Side-chain substitutions in a minibinder against a bacterial RidA family protein

The target, a bacterial RidA family protein, has the sequence: MADIERSEPYAGLMHLSVAHGDTIYLAGIVADELGADMEGQTRDVLRQLDELAASHGLDRSRVLTATIFITDMAEKPAMNRAWQEFFDAAQLPTRATIGVADLGPGVRLEMVATLGR

The starting minibinder has the sequence: SMSPGEAERLRRYVEELIARIEASPEKPKLLGHRSALMRLLFALERGDEATLEAFGEEWRAVVAQVAERVLGE

Predicted structure:
């Protein structure tokens, strides 16, 4: 039975990552720079994903799947431009994009991703 | 509601906490906390009192955790 490893607790509400065996589940990621447009916020989220992967000794090639919640589906092409800029085509993870009404003030997208060790 | 002076002091304190995270060897463990503090700054800059009230409990917890970790408070 694979061990469960929990990272730093966050506000008494969750852990920022949970690893089970070779899979690491990350808490949702939103941009730090909320004044940016969709393309800018997507780059910001992906930069943070790199930082989170590095904290586990991994890089972007180890992203397995991403579920992305966005508040305006008309902005999906802008998200896609930043996404394609970031990933090598041969190493693209699986992906779902889901429209939601609200992600909090200024937030255009939130990404839930998993990593493989 | 928060006065302009109180908001300014909180903004400066949150900015200091973010800077301490950036300088901390524990930064990788605090990336989510940094992101939450950045959202708090965004709400403060806009004077978004409804958002500040709605998420105030969470942000107070984040502020306390970061302060303990990077300032020893």
């Amino acid at each position: 039975m694979a061990d469960i490893e929990r990272s730093e607790p966050y506000a008494g509400l969750m852990h920022l990552s949970v690893a089970h065996g070779d899979t690491i589940y990350l808490a949702g990621i939103v941009a730090d720079e909320l004044g940016a447009d969709m393309e800018g916020q997507t780059r910001d989220v992906l930069r943070q994903l790199d930082e989170l992967a590095a904290s586990h000794g991994l890089d972007r090639s180890r992203v397995l799947t991403a579920t992305i919640f966005i508040t305006d589906m008309a902005e999906k092409p802008a998200m896609n431009r930043a996404w394609q800029e970031f990933f090598d085509a041969a190493q693209l993870p699986t992906r779902a994009t889901i429209g939601v009404a609200d992600l909090g003030p200024g937030v255009r997208l939130e990404m839930v991703a998993t990593l493989g060790r | 509601s928060m006065s302009p002076g109180e908001a300014e002091r909180l903004r400066r304190y949150v900015e200091e906490l973010i800077a301490r995270i950036e300088a901390s060897p524990e930064k990788p463990k605090l990336l989510g906390h940094r992101s939450a503090l950045m959202r708090l700054l965004f709400a403060l800059e806009r004077g978004d009192e409804a958002t500040l009230e709605a998420f105030g409990e969470e942000w107070r917890a984040v502020v306390a955790q970061v302060a303990e970790r990077v300032l020893g408070e």

All structures and binding effects described here come from computational prediction, and none has been measured.

1. For the variant carrying Lys27Asn and Phe42Asn, predicted affinity is similar to that of the starting design. Both positions lie in the binder's second helix. Lys27 only grazes target Glu51, and Asn27 makes no lasting contact. Phe42 rests against a nonpolar loop patch formed by target Leu34, Pro105 and Gly106, whereas the small, polar Asn42 hydrogen-bonds to target Glu33 and the backbone of Asp32. Binder Ala50 and Ala54 replace Thr51 against target Pro105, and binder Arg34 loses its salt bridge to target Asp32. The gains and losses may roughly cancel, and the starting design is retained.

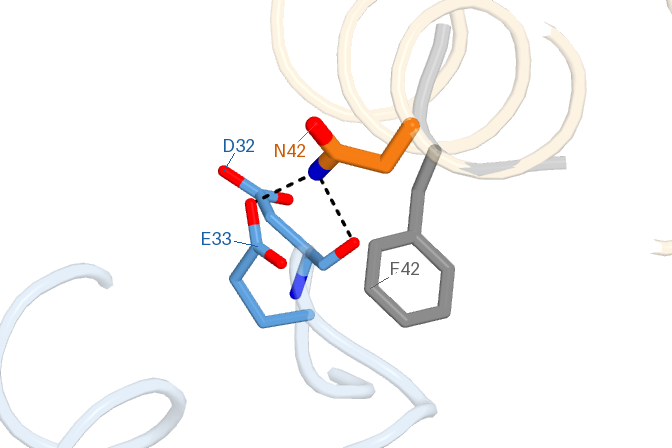
Phe42Asn near target Asp32 and Glu33, with the old binder superposed on the new pose; in the close-ups the old side chain is gray, the new one orange and target residues blue. In every panel, a dashed line is a polar contact in that particular model; only those that persist from model to model count as bonds in the text.

2. With Phe42Tyr, the predicted hold of the binder on the target tightens. The ring, now bearing a hydroxyl, moves from the nonpolar patch to lie against target Asp32 and Glu33. Binder Pro28 gains contact with target Ser55, Arg39 with Asp32 and Ala54 with Pro105, while the Arg34 salt bridge is among the contacts lost. Tyrosine plausibly suits a site where nonpolar and acidic surfaces meet, because it keeps the aromatic face and adds a polar tip. This variant becomes the best design so far.

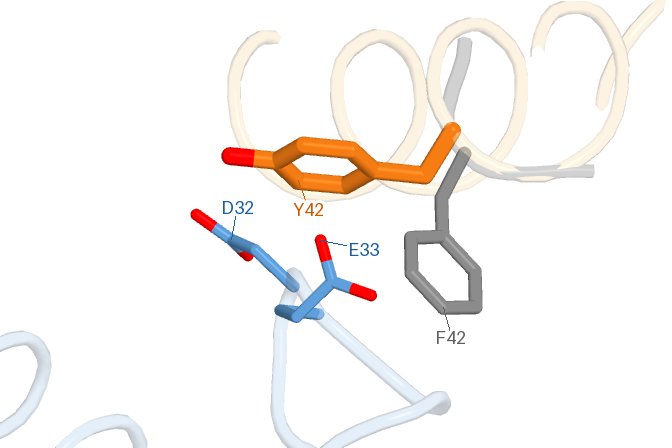
Phe42Tyr beside target Asp32 and Glu33, with the old binder superposed on the new pose.

3. Against the best design so far, the combination of Met38Tyr and Val70Phe is predicted to be stronger. Tyr38, in the second helix, lies against target Asp32 as the methionine did, but with a broader, more rigid surface. Position 70, in the third helix, has no stable contact with the target as either residue. Binder Arg34 regains its salt bridge to target Asp32 and Tyr42 settles against target Leu34 and Pro105, while binder Ser35 loses hydrogen bonds to target Asp32 and Gln48. Although only position 38 touches the target, the step does not separate the two substitutions, and both are carried forward.

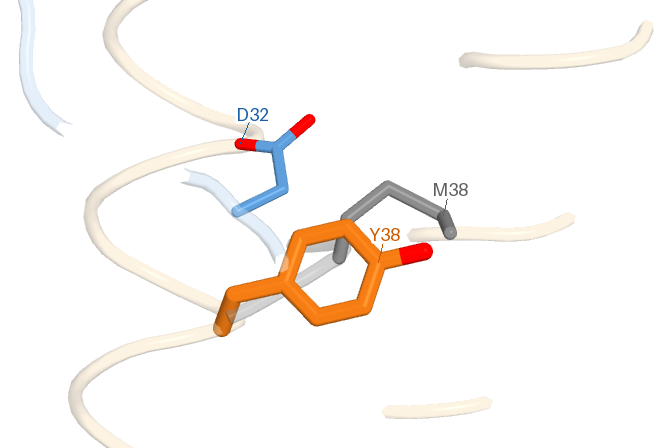
Met38Tyr next to target Asp32.

4. Following Arg34Lys, the binder is predicted to bind more strongly. Arg34, in the second helix, forms salt bridges with target Asp32 and Glu51 while lying near the like-charged target Arg47. Lys34 keeps the bridge to Asp32, gives up the one to Glu51 and remains near Arg47. The contacts alone do not explain the gain, though a compact amine may fit this mixture of charges better than a broad guanidinium group. Lys34 joins the best design so far.

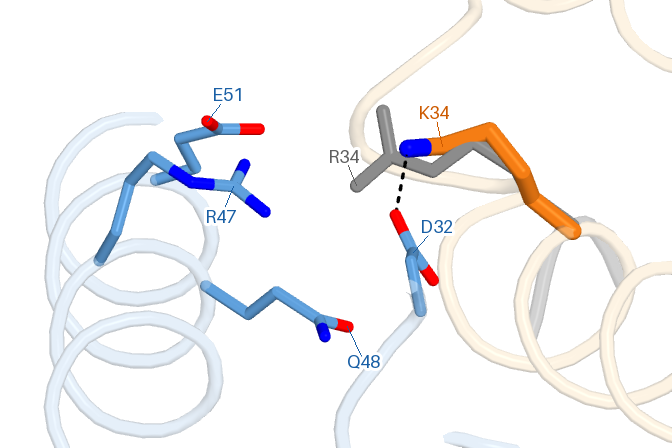
Arg34Lys among target Asp32, Arg47, Gln48 and Glu51.

5. In silico, the affinity of the Gln65Glu variant is on par with that of the best design so far. Gln65, in the third helix, hydrogen-bonds to the backbone of target Pro9 and Ala11. Glutamate has the same reach but no donor group, and keeps only the bond to Ala11. New contacts of binder Lys29 with target Glu8 and of binder Leu31 with target Gln48 may offset the loss. Gln65 is retained.

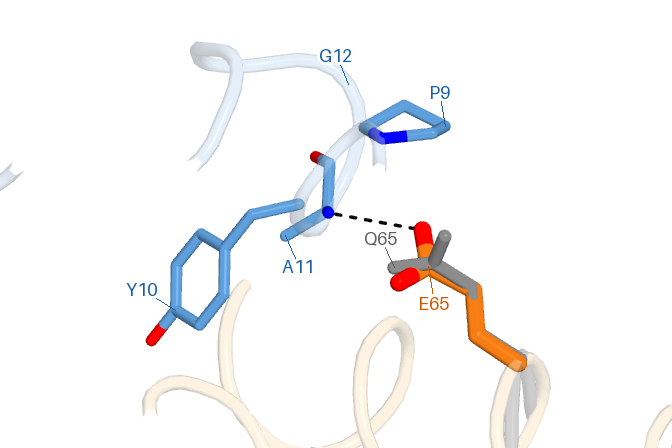
Gln65Glu beside target Pro9, Tyr10, Ala11 and Gly12.

6. For the Glu58Arg variant, predicted affinity is far lower than for the best design so far. Glu58, in the third helix, hydrogen-bonds to target Tyr10 and lies against both Tyr10 and Leu13. Arginine keeps only the Leu13 contact, and binder Arg39 also parts from target Val30. A carboxylate is a good acceptor for a tyrosine hydroxyl, a role arginine cannot fill, so the lost grip on Tyr10 is a likely cause. The substitution is discarded.

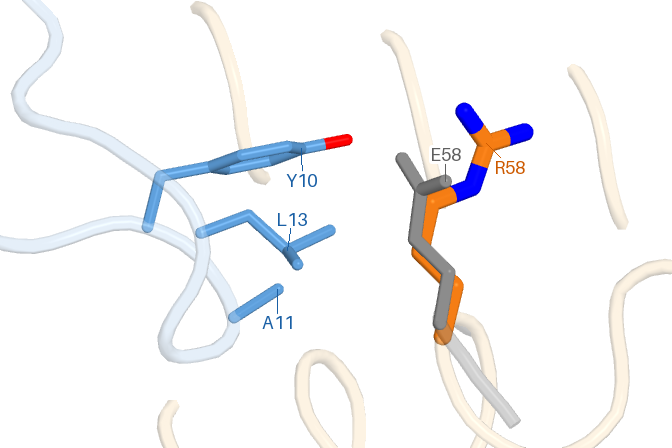
Glu58Arg with target Tyr10, Ala11 and Leu13.

7. With Lys29Arg, the modelled hold on the target is essentially unchanged. Lys29, early in the second helix, only brushes target Glu8 and Leu16, whereas arginine reaches far enough to form a salt bridge with Glu8. That acid is already paired with binder Arg69, which may leave little for another positive partner to add. Lys29 stays.

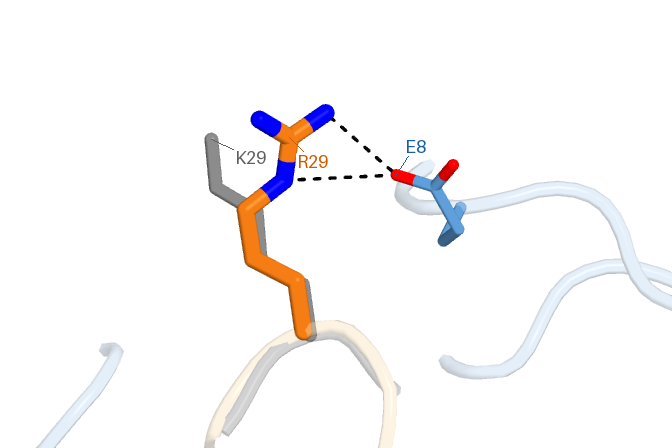
Lys29Arg near target Glu8.

8. Relative to the best design so far, Lys34Arg together with Tyr38Arg gives weaker predicted binding. Arg34 pairs with target Glu51 rather than Asp32, while Arg38 stays against Asp32 and takes over the salt bridge to it. Binder Ser35 recovers its hydrogen bonds to target Asp32 and Gln48, but binder His33 loses contact with target Leu16, and Tyr42 with Pro105. Since Lys34Arg reverses the favorable substitution of step 4, the decline cannot be assigned to Arg38 alone. Neither substitution is kept.

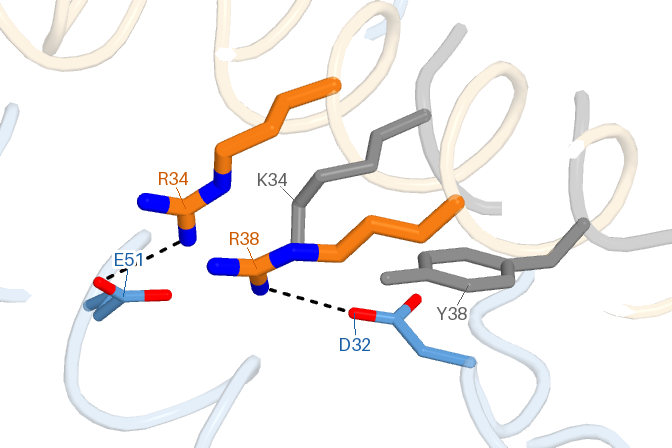
Tyr38Arg and Lys34Arg with target Asp32 and Glu51.

9. Following Glu68Arg, the binder is expected to bind about as strongly as before. Position 68, late in the third helix, makes no persistent contact with the target as either residue, which probably explains why a charge reversal is tolerated. Nearby, binder Gln65 gains a hydrogen bond to target Glu8 with no evident benefit. The design keeps Glu68.

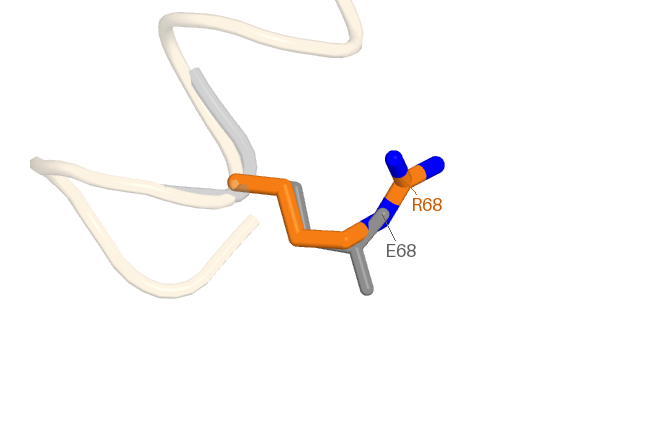
Glu68Arg, with no target residue close enough to be drawn.

10. In silico, the affinity of the variant combining Tyr38Arg and Tyr42Arg declines relative to the best design so far. Arg38 forms a salt bridge with target Asp32 but approaches the like-charged target Arg47. Arg42 leaves target Leu34, Pro105 and Gly106, which the tyrosine covered, to pair with target Glu33. Binder Ser35 again recovers its hydrogen bonds, but Lys34 loses its bridge to target Asp32 and His33 its contact with target Leu16. As in step 8, Arg38 appears to displace an existing charge pair, and the new bridges seem a poor exchange for aromatic packing, although the individual effects are unresolved. Both tyrosines are retained.

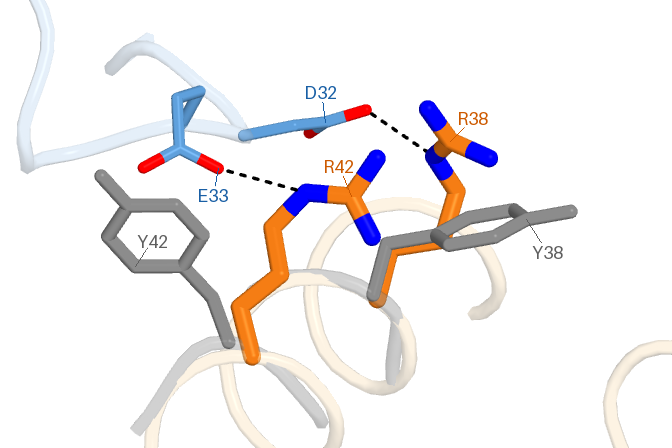
Tyr42Arg and Tyr38Arg near target Asp32 and Glu33, with the old binder superposed on the new pose.

11. For the Ala61Leu variant, computed affinity is similar to that of the best design so far. Ala61, in the third helix, touches target Ala11, and leucine touches the same residue without finding another partner. There appears to be room for the larger side chain but no pocket to reward it, and Ala61 remains.

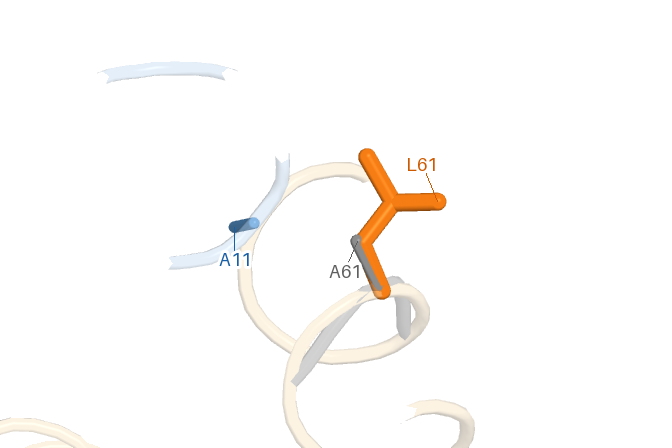
Ala61Leu next to target Ala11.

12. With His33Ser, the predicted hold on the target loosens. His33, in the second helix, fits against target Glu8, Tyr10 and Leu16 and hydrogen-bonds to the backbone of Pro9. The short serine makes only glancing contact with Tyr10 and Leu16 and loses the hydrogen bond. The imidazole ring evidently provides both bulk and a well-placed donor, for which a new bond from binder Gln65 to target Glu8 does not compensate. His33 is kept.

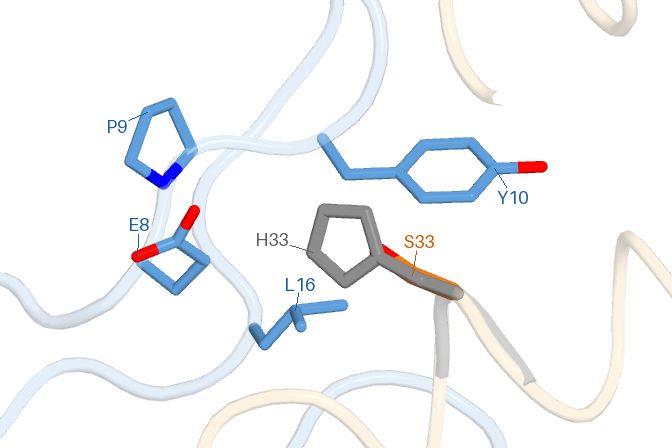
His33Ser among target Glu8, Pro9, Tyr10 and Leu16.

13. Compared with the best design so far, Lys27Arg is predicted to be about equivalent. Where the lysine, early in the second helix, only skims target Glu51, arginine forms a salt bridge with it, but also comes close to target Arg47. Attraction and repulsion may balance at this peripheral position. The substitution is not adopted.

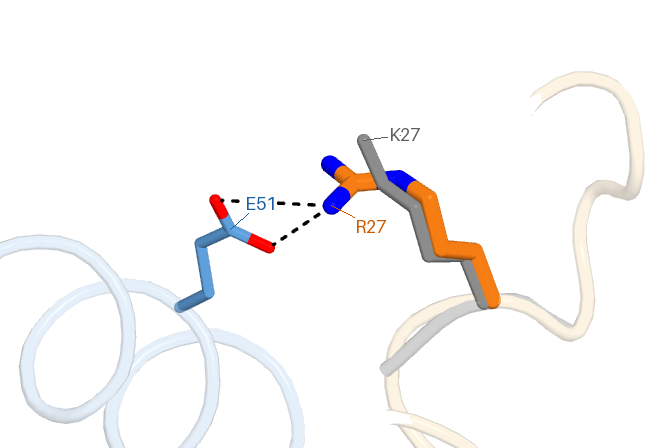
Lys27Arg beside target Glu51.

14. Following His33Asn and Lys34Glu together, the binder is predicted to bind far more weakly. The variant cannot be placed reliably on the target, so its contacts are unknown. In the earlier pose, asparagine would remove the ring that lies against target Glu8, Tyr10 and Leu16, and glutamate would set a negative charge where Lys34 pairs with target Asp32. Either or both could be responsible, and both are discarded.

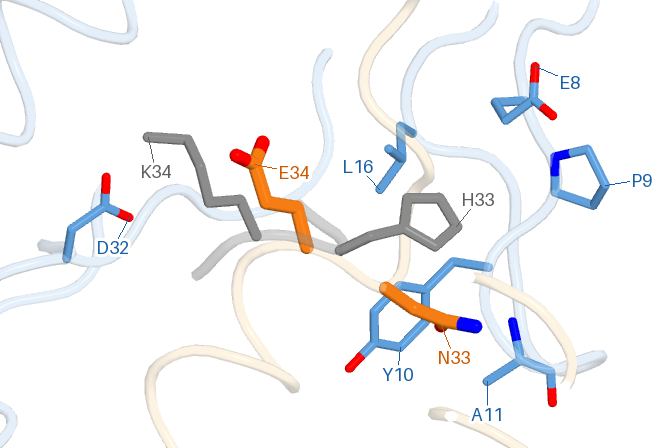
His33Asn and Lys34Glu, with the variant superposed on the earlier design's pose, near target Glu8, Pro9, Tyr10, Ala11, Leu16 and Asp32.

15. In silico, the affinity of the Glu58Gly variant falls far below that of the best design so far. Glycine abolishes the hydrogen bond to target Tyr10 and the packing against Tyr10 and Leu13, leaving only a faint contact with target Ala11. It may also destabilize the third helix. Because the long arginine of step 6 also fares very poorly, the shared loss of the Tyr10 interaction is the simplest explanation. Glu58 is retained.

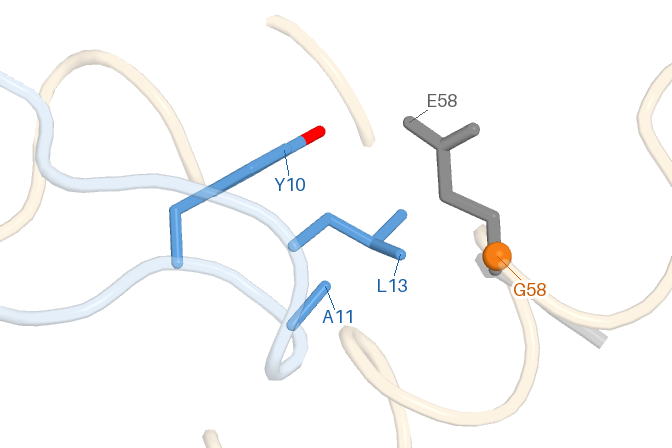
Glu58Gly with target Tyr10, Ala11 and Leu13.

16. For the Gly32Phe variant, predicted affinity is lower than for the best design so far. Gly32, in the second helix, lies just within reach of target Tyr10 and Leu16. Phenylalanine presses against these and against target Met14, Ala27, Gly28 and Ile29, while the neighboring binder His33 loses its contact with Leu16. The more extensive contact suggests a good fit, but the outcome implies that the ring crowds a place where the helix must approach closely. Gly32 is kept.

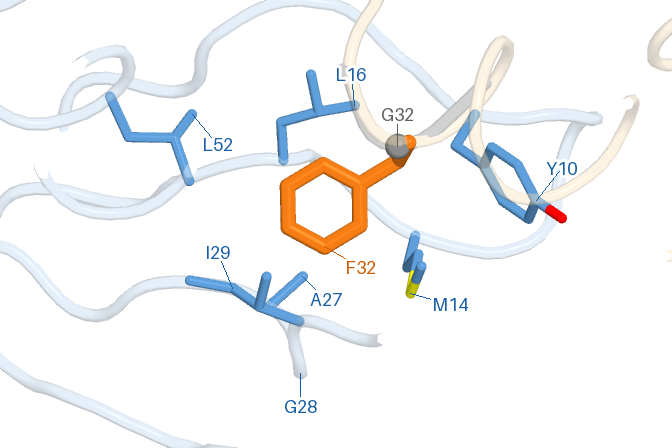
Gly32Phe among target Tyr10, Met14, Leu16, Ala27, Gly28, Ile29 and Leu52.

The best design overall is that of step 4, which carries Arg34Lys, Met38Tyr, Phe42Tyr and Val70Phe. It is predicted to bind far more strongly than the starting design, with a confidently modelled interface.

Its sequence is: SMSPGEAERLRRYVEELIARIEASPEKPKLLGHKSALYRLLYALERGDEATLEAFGEEWRAVVAQVAERFLGE

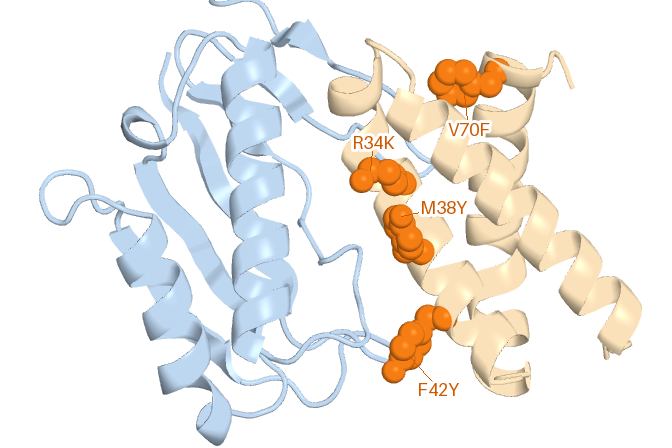
The final complex, with the target in pale blue, the binder in pale orange and the side chains that differ from the start as orange spheres.

The predictions favor a binder that engages two regions of this target. At the loop around target Tyr10, they favor glutamate at binder position 58 to hydrogen-bond with the tyrosine, histidine at 33 to combine packing with a bond to the Pro9 backbone, and glycine rather than a bulky ring at 32. Binder Ala36, Val62, Gln65 and Arg69 complete this surface, although of these only Gln65 is varied here, and it tolerates glutamate. Around target Asp32 and the adjoining patch of Leu34, Pro105 and Gly106, they favor lysine over arginine at binder position 34 and tyrosine at 42. Tyrosine at 38 belongs to the preferred combination, though its effect is never separated from that of Phe70.

The changes to avoid, on these predictions, are loss of Glu58, shortening of His33, a large ring at position 32, and combinations that replace the interface tyrosines with arginine or put an acid opposite target Asp32. Extra salt bridges from binder positions 27 and 29, added bulk at 61 and charge reversal at 68 bring no clear predicted gain.